# Nanobody design review: Regulator of G-protein signaling 3 (Clupeocephala)

Target, possibly one domain of the full protein: MKNRLAFLRRRNESPGSTPSGKLDKTMKSVKPTPEEALKWGESLDKLLVHKYGLAAFRAFLRTEFSEENLEFWLACEDYKKIKSQSKMASKAKKIFAEYIAIQSCKEVNLDSYTREHTKENLQNITRSCFDLAQRRIYGLMEKDSYPRFLRSELYMDLVNQKKASTTSTASSS

Starting nanobody, numbered sequentially along the chain shown: QVQLQESGGGLVQAGGSLRLSCAVSGITVSNPIAYWYRQAPGKQRELVAIIKYFDKTGYADSAKGRFTISRDNTKNTVYLQMDNLKPEDTAVYYCNADYDNEEYWGQGTQVTVSS

Modelled complex:
Amino acid sequence: MKNRLAFLRRRNESPGSTPSGKLDKTMKSVKPTPEEALKWGESLDKLLVHKYGLAAFRAFLRTEFSEENLEFWLACEDYKKIKSQSKMASKAKKIFAEYIAIQSCKEVNLDSYTREHTKENLQNITRSCFDLAQRRIYGLMEKDSYPRFLRSELYMDLVNQKKASTTSTASSS
Amino acid sequence: QVQLQESGGGLVQAGGSLRLSCAVSGITVSNPIAYWYRQAPGKQRELVAIIKYFDKTGYADSAKGRFTISRDNTKNTVYLQMDNLKPEDTAVYYCNADYDNEEYWGQGTQVTVSS
């Protein structure tokens, strides 16, 4: 898995500094085809591994006050790639303080069991410390945010970016 | 058939409070996530509050500190407590949720805040 956080940060100066548009203008250099965007509808996994799909989903989650779920999931992906035990231990503490600790600034939607399990894992930090929490957050996104993204104007515009033809299939609510 | 029914709107003086309710009926599978939107005349509909899994909440900046979303799972009802209301809060308020991967909206309830 390539380093998605470094890739996005290098291409985007700051997600929060962009006007209220759904996507940062700097992402236009890597626009998907409609066929690529359609594949994101097959699974959340396919959405998350595509550079543009990930950025679109992030923008959508921001409109629903839920961006922290994706940020946590991505932080966990990067955490699992760390080779140095000392860097892993440092990063684990940062991830916990930012996303897991009660009333943290980016607290994610975890049940008390999962939060305590993750806290206990910090006693002996391993690569798998956040696996349960990460799986729980993925499941929450898959059950709610992902289906809503697939119905969003943001996603539908990407799927329908071909010139207006006889195949307009815009759905209504 | 799934139905969402808002209630609790009305006319209130600035500084006052209202509690909106969204009663959900006809569901076979519950969903813990629910949304309150509002639409003021001539404006786009905006998300005001969300309640998520495990009762985590989120609010628009205009609502933080004044509005509280909550739910009662025994009544299948979502609430929006609105305190310290301002004329700018005048809008039609809609509850919104997904059930069985389909989106549902209530008919809306009018909130009018007089100065």
């Amino acid at each position: 898995m390539k380093n998605r956080l470094a890739f996005l940060r290098r291409r985007n100066e700051s997600p929060g500094s962009t006007p209220s548009g759904k996507l940062d203008k700097t992402m236009k250099s890597v626009k998907p085809t409609p066929e690529e965007a359609l594949k994101w509808g097959e699974s959340l996994d396919k959405l998350l591994v595509h550079k543009y799909g990930l950025a679109a989903f992030r923008a959508f989650l921001r409109t629903e006050f839920s961006e922290e779920n994706l940020e946590f999931w991505l932080a966990c992906e990067d955490y699992k790639k760390i080779k140095s035990q000392s860097k892993m231990a440092s990063k684990a503490k940062k991830i916990f303080a930012e996303y897991i600790a009660i009333q943290s600034c980016k607290e994610v939607n975890l049940d008390s069991y999962t939060r305590e399990h993750t806290k206990e894992n910090l006693q002996n930090i391993t690569r798998s410390c956040f696996d349960l929490a990460q799986r729980r957050i993925y499941g929450l996104m898959e059950k709610d945010s992902y289906p809503r993204f697939l119905r969003s104007e943001l996603y539908m515009d990407l799927v329908n970016q071909k010139k207006a033809s006889t195949t307009s299939t815009a759905s209504s609510s | 058939q799934v139905q969402l029914q808002e209630s609790g709107g009305g006319l209130v003086q600035a500084g006052g409070s209202l509690r909106l309710s969204c009663a959900v009926s006809g569901i076979t599978v519950s969903n813990p996530i629910a949304y309150w939107y509002r639409q003021a005349p001539g404006k786009q509909r905006e998300l005001v509050a969300i309640i998520k899994y495990f009762d985590k909440t989120g609010y628009a900046d205009s609502a933080k500190g004044r509005f509280t979303i909550s739910r009662d799972n025994t009544k299948n009802t979502v609430y929006l407590q609105m305190d310290n209301l301002k004329p700018e809060d005048t809008a039609v308020y809609y509850c919104n949720a997904d059930y069985d991967n389909e989106e549902y909206w209530g008919q809306g309830t009018q909130v009018t805040v007089s100065s």

Every structure and every outcome below was computed by a structure prediction model, and none has been tested at the bench.

## 1. I33V

The first variant carried a single replacement in CDR1, I33V. The modelled interaction got stronger, so Val33 was carried forward in the new incumbent. Ile33 had packed against the target's Asp144, which lies on a helix, and Val33 kept that same contact. The listed contacts therefore do not account for the gain. One possibility is that the slightly smaller side chain fits this spot with less crowding.

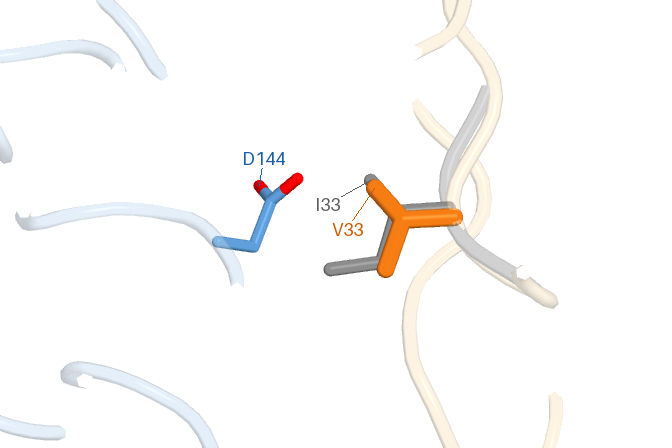
Close-up of I33V beside the target's Asp144, with the old side chain in gray, the new one in orange and the target residue in blue. These views use one predicted model apiece and draw its polar contacts as dashes; a bond that most other predictions lack is treated as absent in the text.

## 2. Y35D

Y35D, also in CDR1, was tried next on the Val33 background. It made the modelled interaction far weaker, and the incumbent was kept. Tyr35 had packed on the target's Glu64 and Arg148 and hydrogen-bonded to Glu64, Asp144 and Arg148. With Asp35, the model no longer gave a binding pose it was confident in. The likely problem is charge: an acidic side chain here would face two acidic target residues, Glu64 and Asp144, and their repulsion could outweigh any attraction to Arg148.

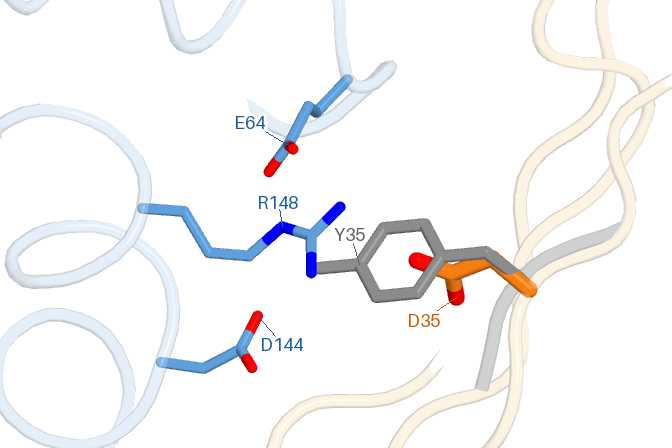
Y35D laid onto the earlier design's pose, with the target's Glu64, Asp144 and Arg148.

## 3. F54L

In the F54L variant, a CDR2 phenylalanine gave way to leucine. The predicted result was a much weaker interaction, and Phe54 stayed. In the incumbent, Phe54 lay against a target loop, packing on Asn109, Leu110 and Asp111. No trustworthy pose came back for the variant, so its own contacts cannot be read. Leucine is also hydrophobic, which suggests that greasiness alone is not enough here and that the flat, larger aromatic ring matters.

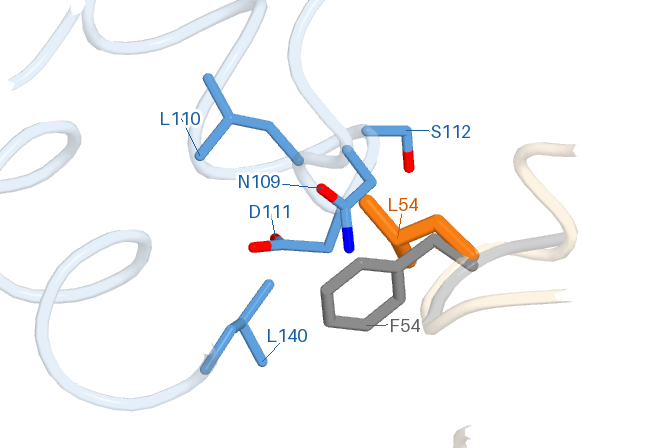
F54L laid onto the earlier design's pose, with the target's Asn109, Leu110, Asp111, Ser112 and Leu140.

## 4. Y35W

Y35W returned to CDR1 position 35, this time with a larger aromatic side chain. The modelled interaction was again far weaker, and the incumbent did not change. Trp35 still packed on the target's Arg148, but the hydrogen bonds of Tyr35 and its packing on Glu64 were gone. The whole binder also shifted: Val33 lost its contact with Asp144 and Asn96 its hydrogen bond to Arg148, while Tyr53 now packed on Asp144. Tryptophan's extra bulk may have forced the move.

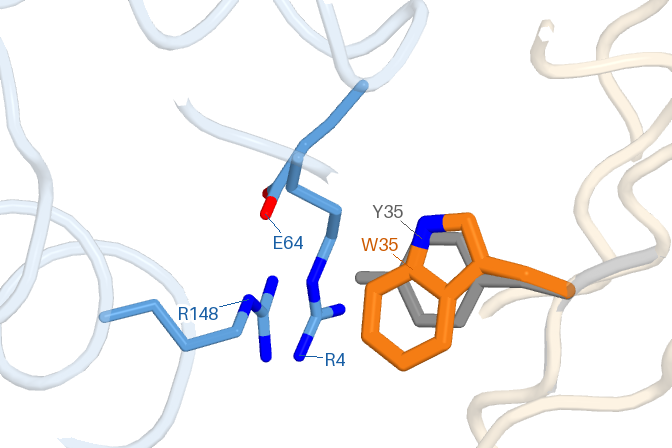
Y35W, with the old binder laid onto the new pose, beside the target's Arg4, Glu64 and Arg148.

## 5. Y35H

A third replacement at the same position, Y35H, left the modelled interaction about as strong as before. It offered no gain, so Tyr35 remained in the incumbent. His35 packed on the target's Arg148 but made none of tyrosine's hydrogen bonds. The pose shifted, and Asn96 and Asp98 both lost their polar contacts with Arg148, although Asp98 also moved away from the like-charged Asp144. On contacts alone a loss might be expected, so they do not fully explain the even result. Histidine is smaller than tryptophan, which may be why it was better tolerated.

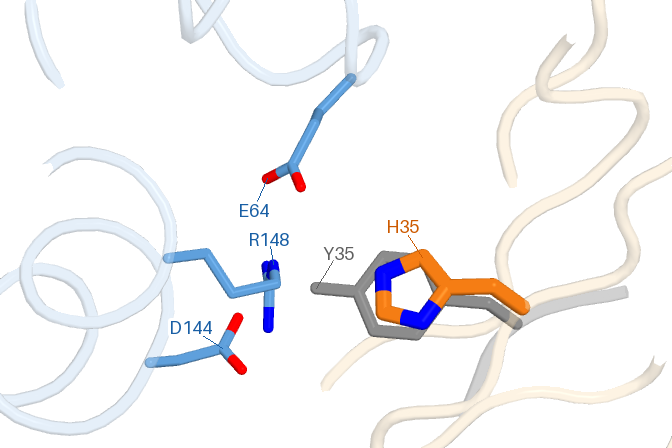
Close-up of Y35H with the target's Glu64, Asp144 and Arg148.

## 6. I50R/F54T/G58I

This variant combined three CDR2 replacements, I50R/F54T/G58I. Together they left the modelled interaction far weaker, and none was adopted. Ile50 had packed on the target's Phe65, Phe54 on the loop at Asn109, Leu110 and Asp111, and Gly58 had made only slight contact with Phe65. The model could not place the variant with confidence. Two hydrophobic contacts were put at risk at once, by a charged arginine and by a small, polar threonine, but the trial cannot divide the blame among the three.

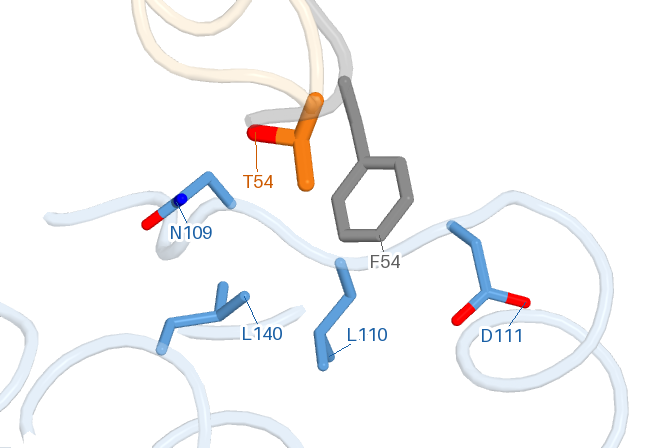
The F54T part of the variant laid onto the earlier design's pose, with the target's Asn109, Leu110, Asp111 and Leu140.

## 7. I50V/N96A/D98G

I50V/N96A/D98G paired a mild CDR2 replacement with two in CDR3. The modelled interaction became far weaker, and the incumbent stood. Asn96 had hydrogen-bonded to the target's Arg148, and Asp98 had formed salt bridges with Arg148 and Arg151, despite sitting near the like-charged Asp144. Alanine and glycine can supply neither kind of side-chain contact, which probably contributed to the loss of a confident pose. Which replacement did the most harm remains unresolved.

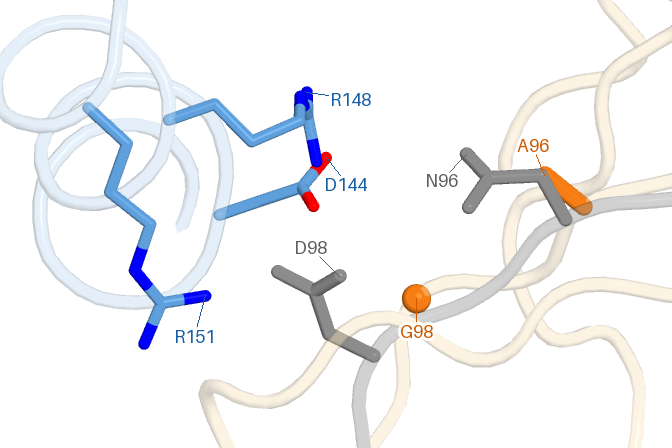
Close-up of N96A and D98G with the target's Asp144, Arg148 and Arg151.

## 8. K52Q

K52Q replaced a charged CDR2 side chain with a neutral, polar one. The modelled interaction got weaker, though not drastically, and Lys52 was retained. That lysine had formed a salt bridge with the target's Glu68, hydrogen-bonded to Ser66 and to the backbone of Phe65, and packed on Asn109. Gln52 made only light contact with Phe65, Ser66, Asn69 and Asn109. Losing the positive charge opposite Glu68 is a reasonable explanation.

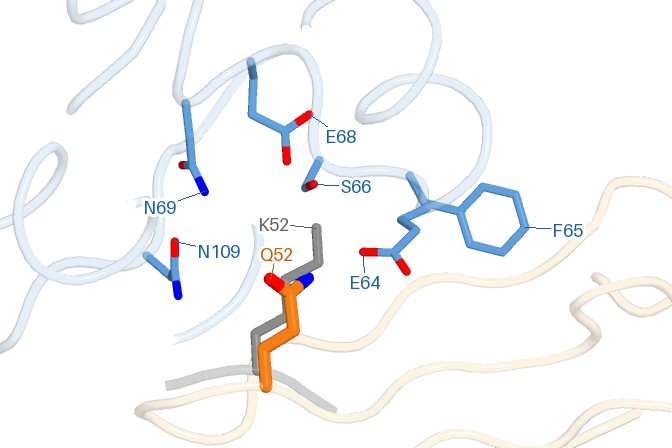
Close-up of K52Q with the target's Glu64, Phe65, Ser66, Glu68, Asn69 and Asn109.

## 9. Y53K

Y53K exchanged an aromatic side chain in CDR2 for a flexible, positively charged one. On this background the modelled interaction was much weaker, and Tyr53 stayed. Tyr53 had packed on the target's Leu140 and Lys143, both on a helix. The variant gave no pose that could be relied on. Losing the aromatic packing on Leu140 may have been the main cost.

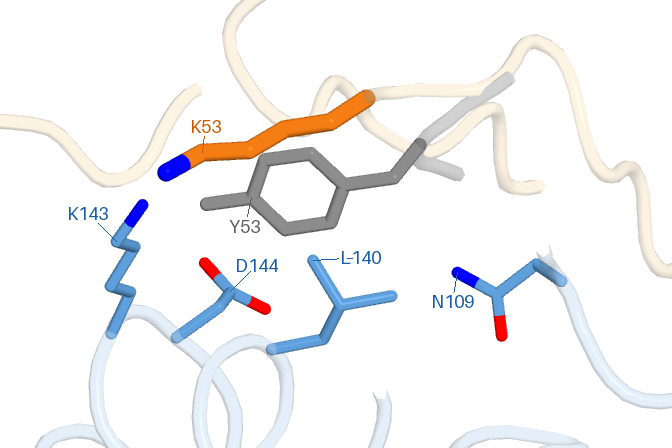
Y53K laid onto the earlier design's pose, with the target's Asn109, Leu140, Lys143 and Asp144.

## 10. K52R/Y53K/E103A

K52R/Y53K/E103A brought Lys53 back alongside a second CDR2 replacement and one in CDR3. This time the modelled interaction got stronger, and all three replacements entered the new incumbent. Arg52 kept the salt bridge with the target's Glu68 and packed on Ser66, while the backbone at Lys53 hydrogen-bonded to Asn109. Ala103 gave up the salt bridge of Glu103 with Arg148, but nearby Asn101 gained packing on Pro147 and a backbone hydrogen bond to Arg151. Since Y53K alone had done badly, its cost evidently depends on its surroundings. The trial does not show whether K52R, E103A or both made the difference.

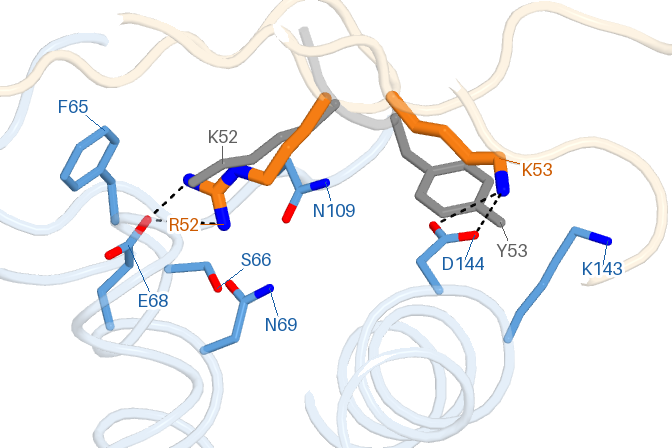
Close-up of K52R and Y53K with the target's Phe65, Ser66, Glu68, Asn69, Asn109, Lys143 and Asp144.

## 11. D98W

D98W tested CDR3 position 98 on its own, on the updated background. The modelled interaction was far weaker, and Asp98 was kept. The aspartate had formed salt bridges with the target's Arg148 and Arg151 and packed on Arg148. With Trp98 the model lost confidence in the pose. Tryptophan is bulky and uncharged, so it cannot replace those salt bridges, and that is the simplest reading of the loss.

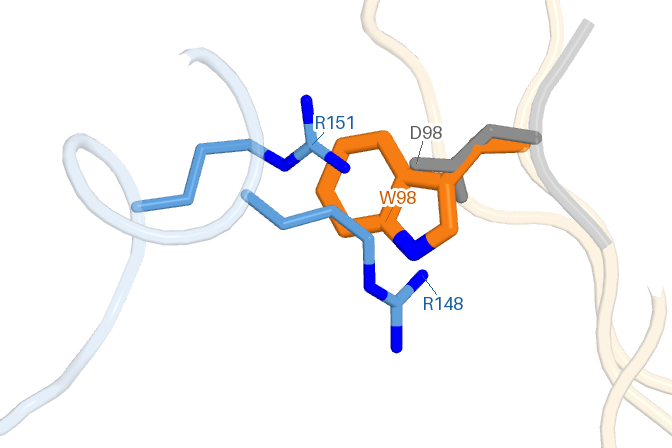
D98W laid onto the earlier design's pose, with the target's Arg148 and Arg151.

## 12. F54S

With F54S, CDR2 position 54 received a small, polar side chain. The modelled interaction weakened greatly, leaving the incumbent in place. Phe54 had still been packing on the target's Asn109, Leu110 and Asp111, and no dependable pose emerged without it. Serine is too small to fill the space of the aromatic ring, which probably left the loop contact largely empty.

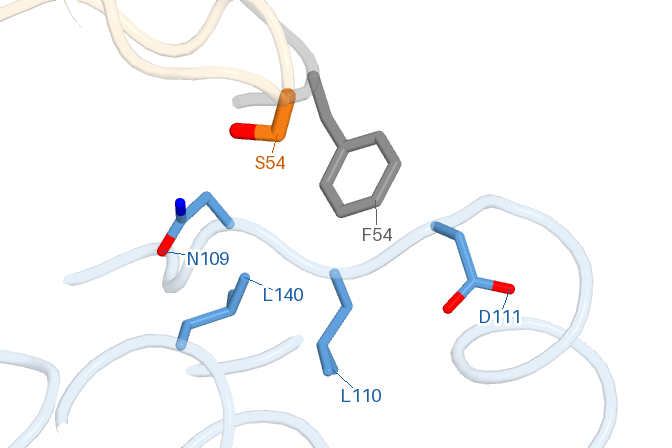
F54S laid onto the earlier design's pose, with the target's Asn109, Leu110, Asp111 and Leu140.

## 13. K53R

K53R swapped one positively charged CDR2 side chain for another. A stronger modelled interaction followed, and Arg53 joined the incumbent. The backbone hydrogen bond from position 53 to the target's Asn109 was preserved. The new side chain packed on Leu140, Lys143 and Asp144 and formed a salt bridge with Asp144, contacts not seen for Lys53. That salt bridge plausibly outweighed both the nearby like charge of Lys143 and the loss of Phe54's packing on Asn109.

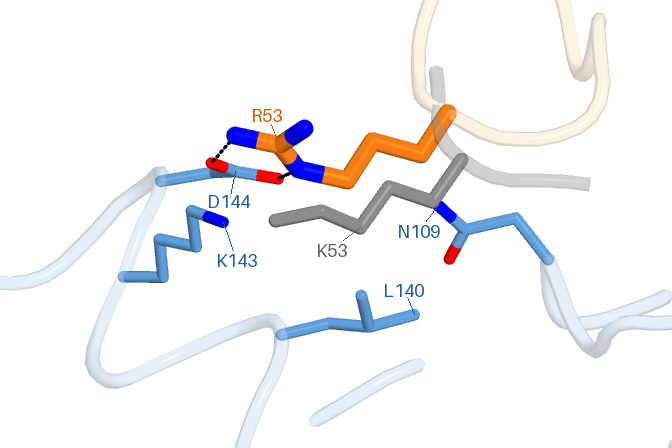
Close-up of K53R with the target's Asn109, Leu140, Lys143 and Asp144.

## 14. R52Q

R52Q put glutamine at CDR2 position 52 again, now in place of arginine. The modelled interaction was essentially unchanged, so Arg52 was kept. Arg52 had formed a salt bridge with the target's Glu68 and contacted Ser66. Gln52 instead hydrogen-bonded to Glu68 and Asn69 and packed on Asn109. Those polar contacts, which glutamine had not made in the earlier background, may have offset the lost charge.

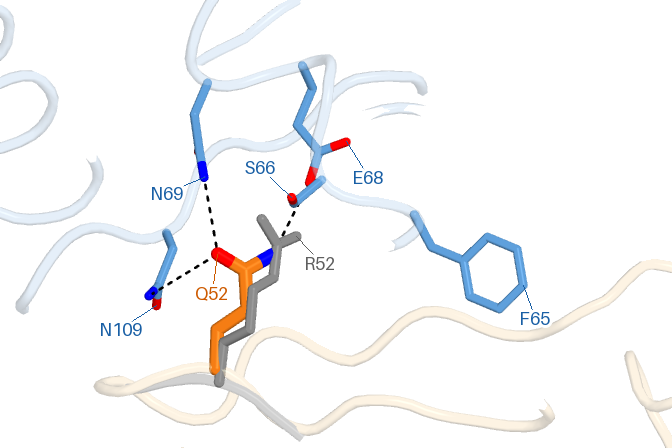
Close-up of R52Q with the target's Phe65, Ser66, Glu68, Asn69 and Asn109.

## 15. F54Y

F54Y kept the aromatic ring in CDR2 and added a hydroxyl group. Even so, the modelled interaction was far weaker, and the variant was not adopted. Phe54 had packed on the target's Leu110, Asp111 and Leu140; Tyr54 kept the last two but lost Leu110. The pose shifted, costing Tyr35 and Leu47 their packing on Glu64 and Asn96 its hydrogen bond to Arg148. The added polar group may be poorly suited to this partly hydrophobic site.

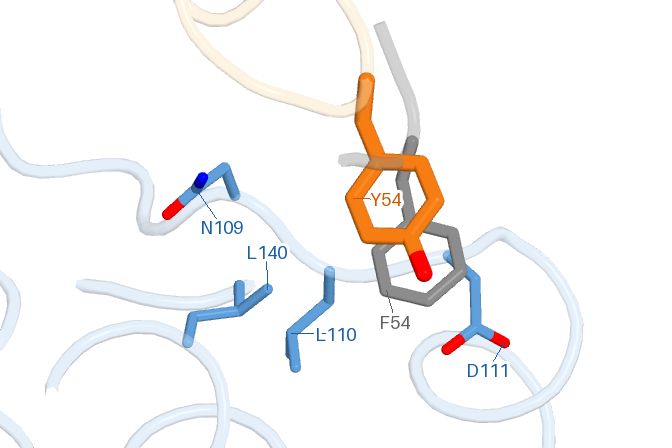
Close-up of F54Y with the target's Asn109, Leu110, Asp111 and Leu140.

## The leading design and what the target wants

The best design overall was the incumbent set by K53R. It differs from the start by I33V, K52R, Y53R and E103A, and its modelled interaction is far stronger.

Final nanobody: QVQLQESGGGLVQAGGSLRLSCAVSGITVSNPVAYWYRQAPGKQRELVAIIRRFDKTGYADSAKGRFTISRDNTKNTVYLQMDNLKPEDTAVYYCNADYDNEAYWGQGTQVTVSS

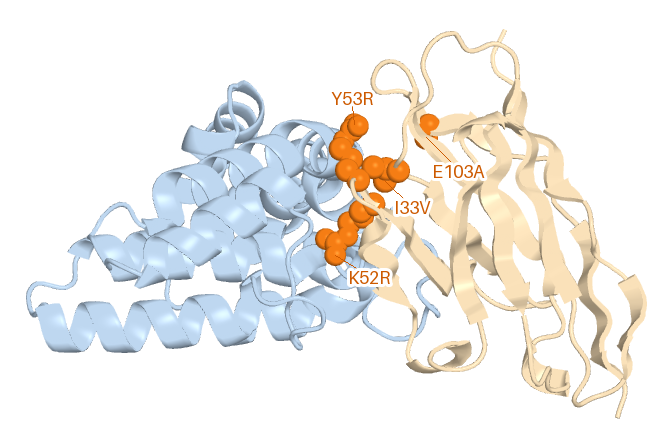
The whole final complex, with the target in pale blue, the binder in pale orange and the side chains that differ from the start as orange spheres.

The predictions favor phenylalanine at position 54, against the target's Leu110, Asp111 and Leu140. Leucine, serine and tyrosine each failed there alone, so both the ring and its lack of a polar group seem to matter. Position 53 favors arginine, which can pair with Asp144; lysine was acceptable only alongside other replacements. At position 52, a positive charge suits Glu68, although glutamine became equivalent once the surroundings had changed.

Position 35 is best left as tyrosine, with histidine a predicted equal. Aspartate, facing Glu64 and Asp144, and the bulkier tryptophan should be avoided. Position 98 appears to need an acidic side chain for Arg148 and Arg151. Valine is mildly preferred to isoleucine at position 33, for reasons the contacts leave open.

Other lessons are less certain. Ile50 packs on Phe65 and Asn96 hydrogen-bonds to Arg148, but both were changed only in combinations, so their individual worth is unknown. The same holds for the benefit of Ala103. Overall, the predictions favor a hydrophobic aromatic against the Leu110 loop, positive charge toward Glu68 and Asp144, and negative charge toward Arg148 and Arg151.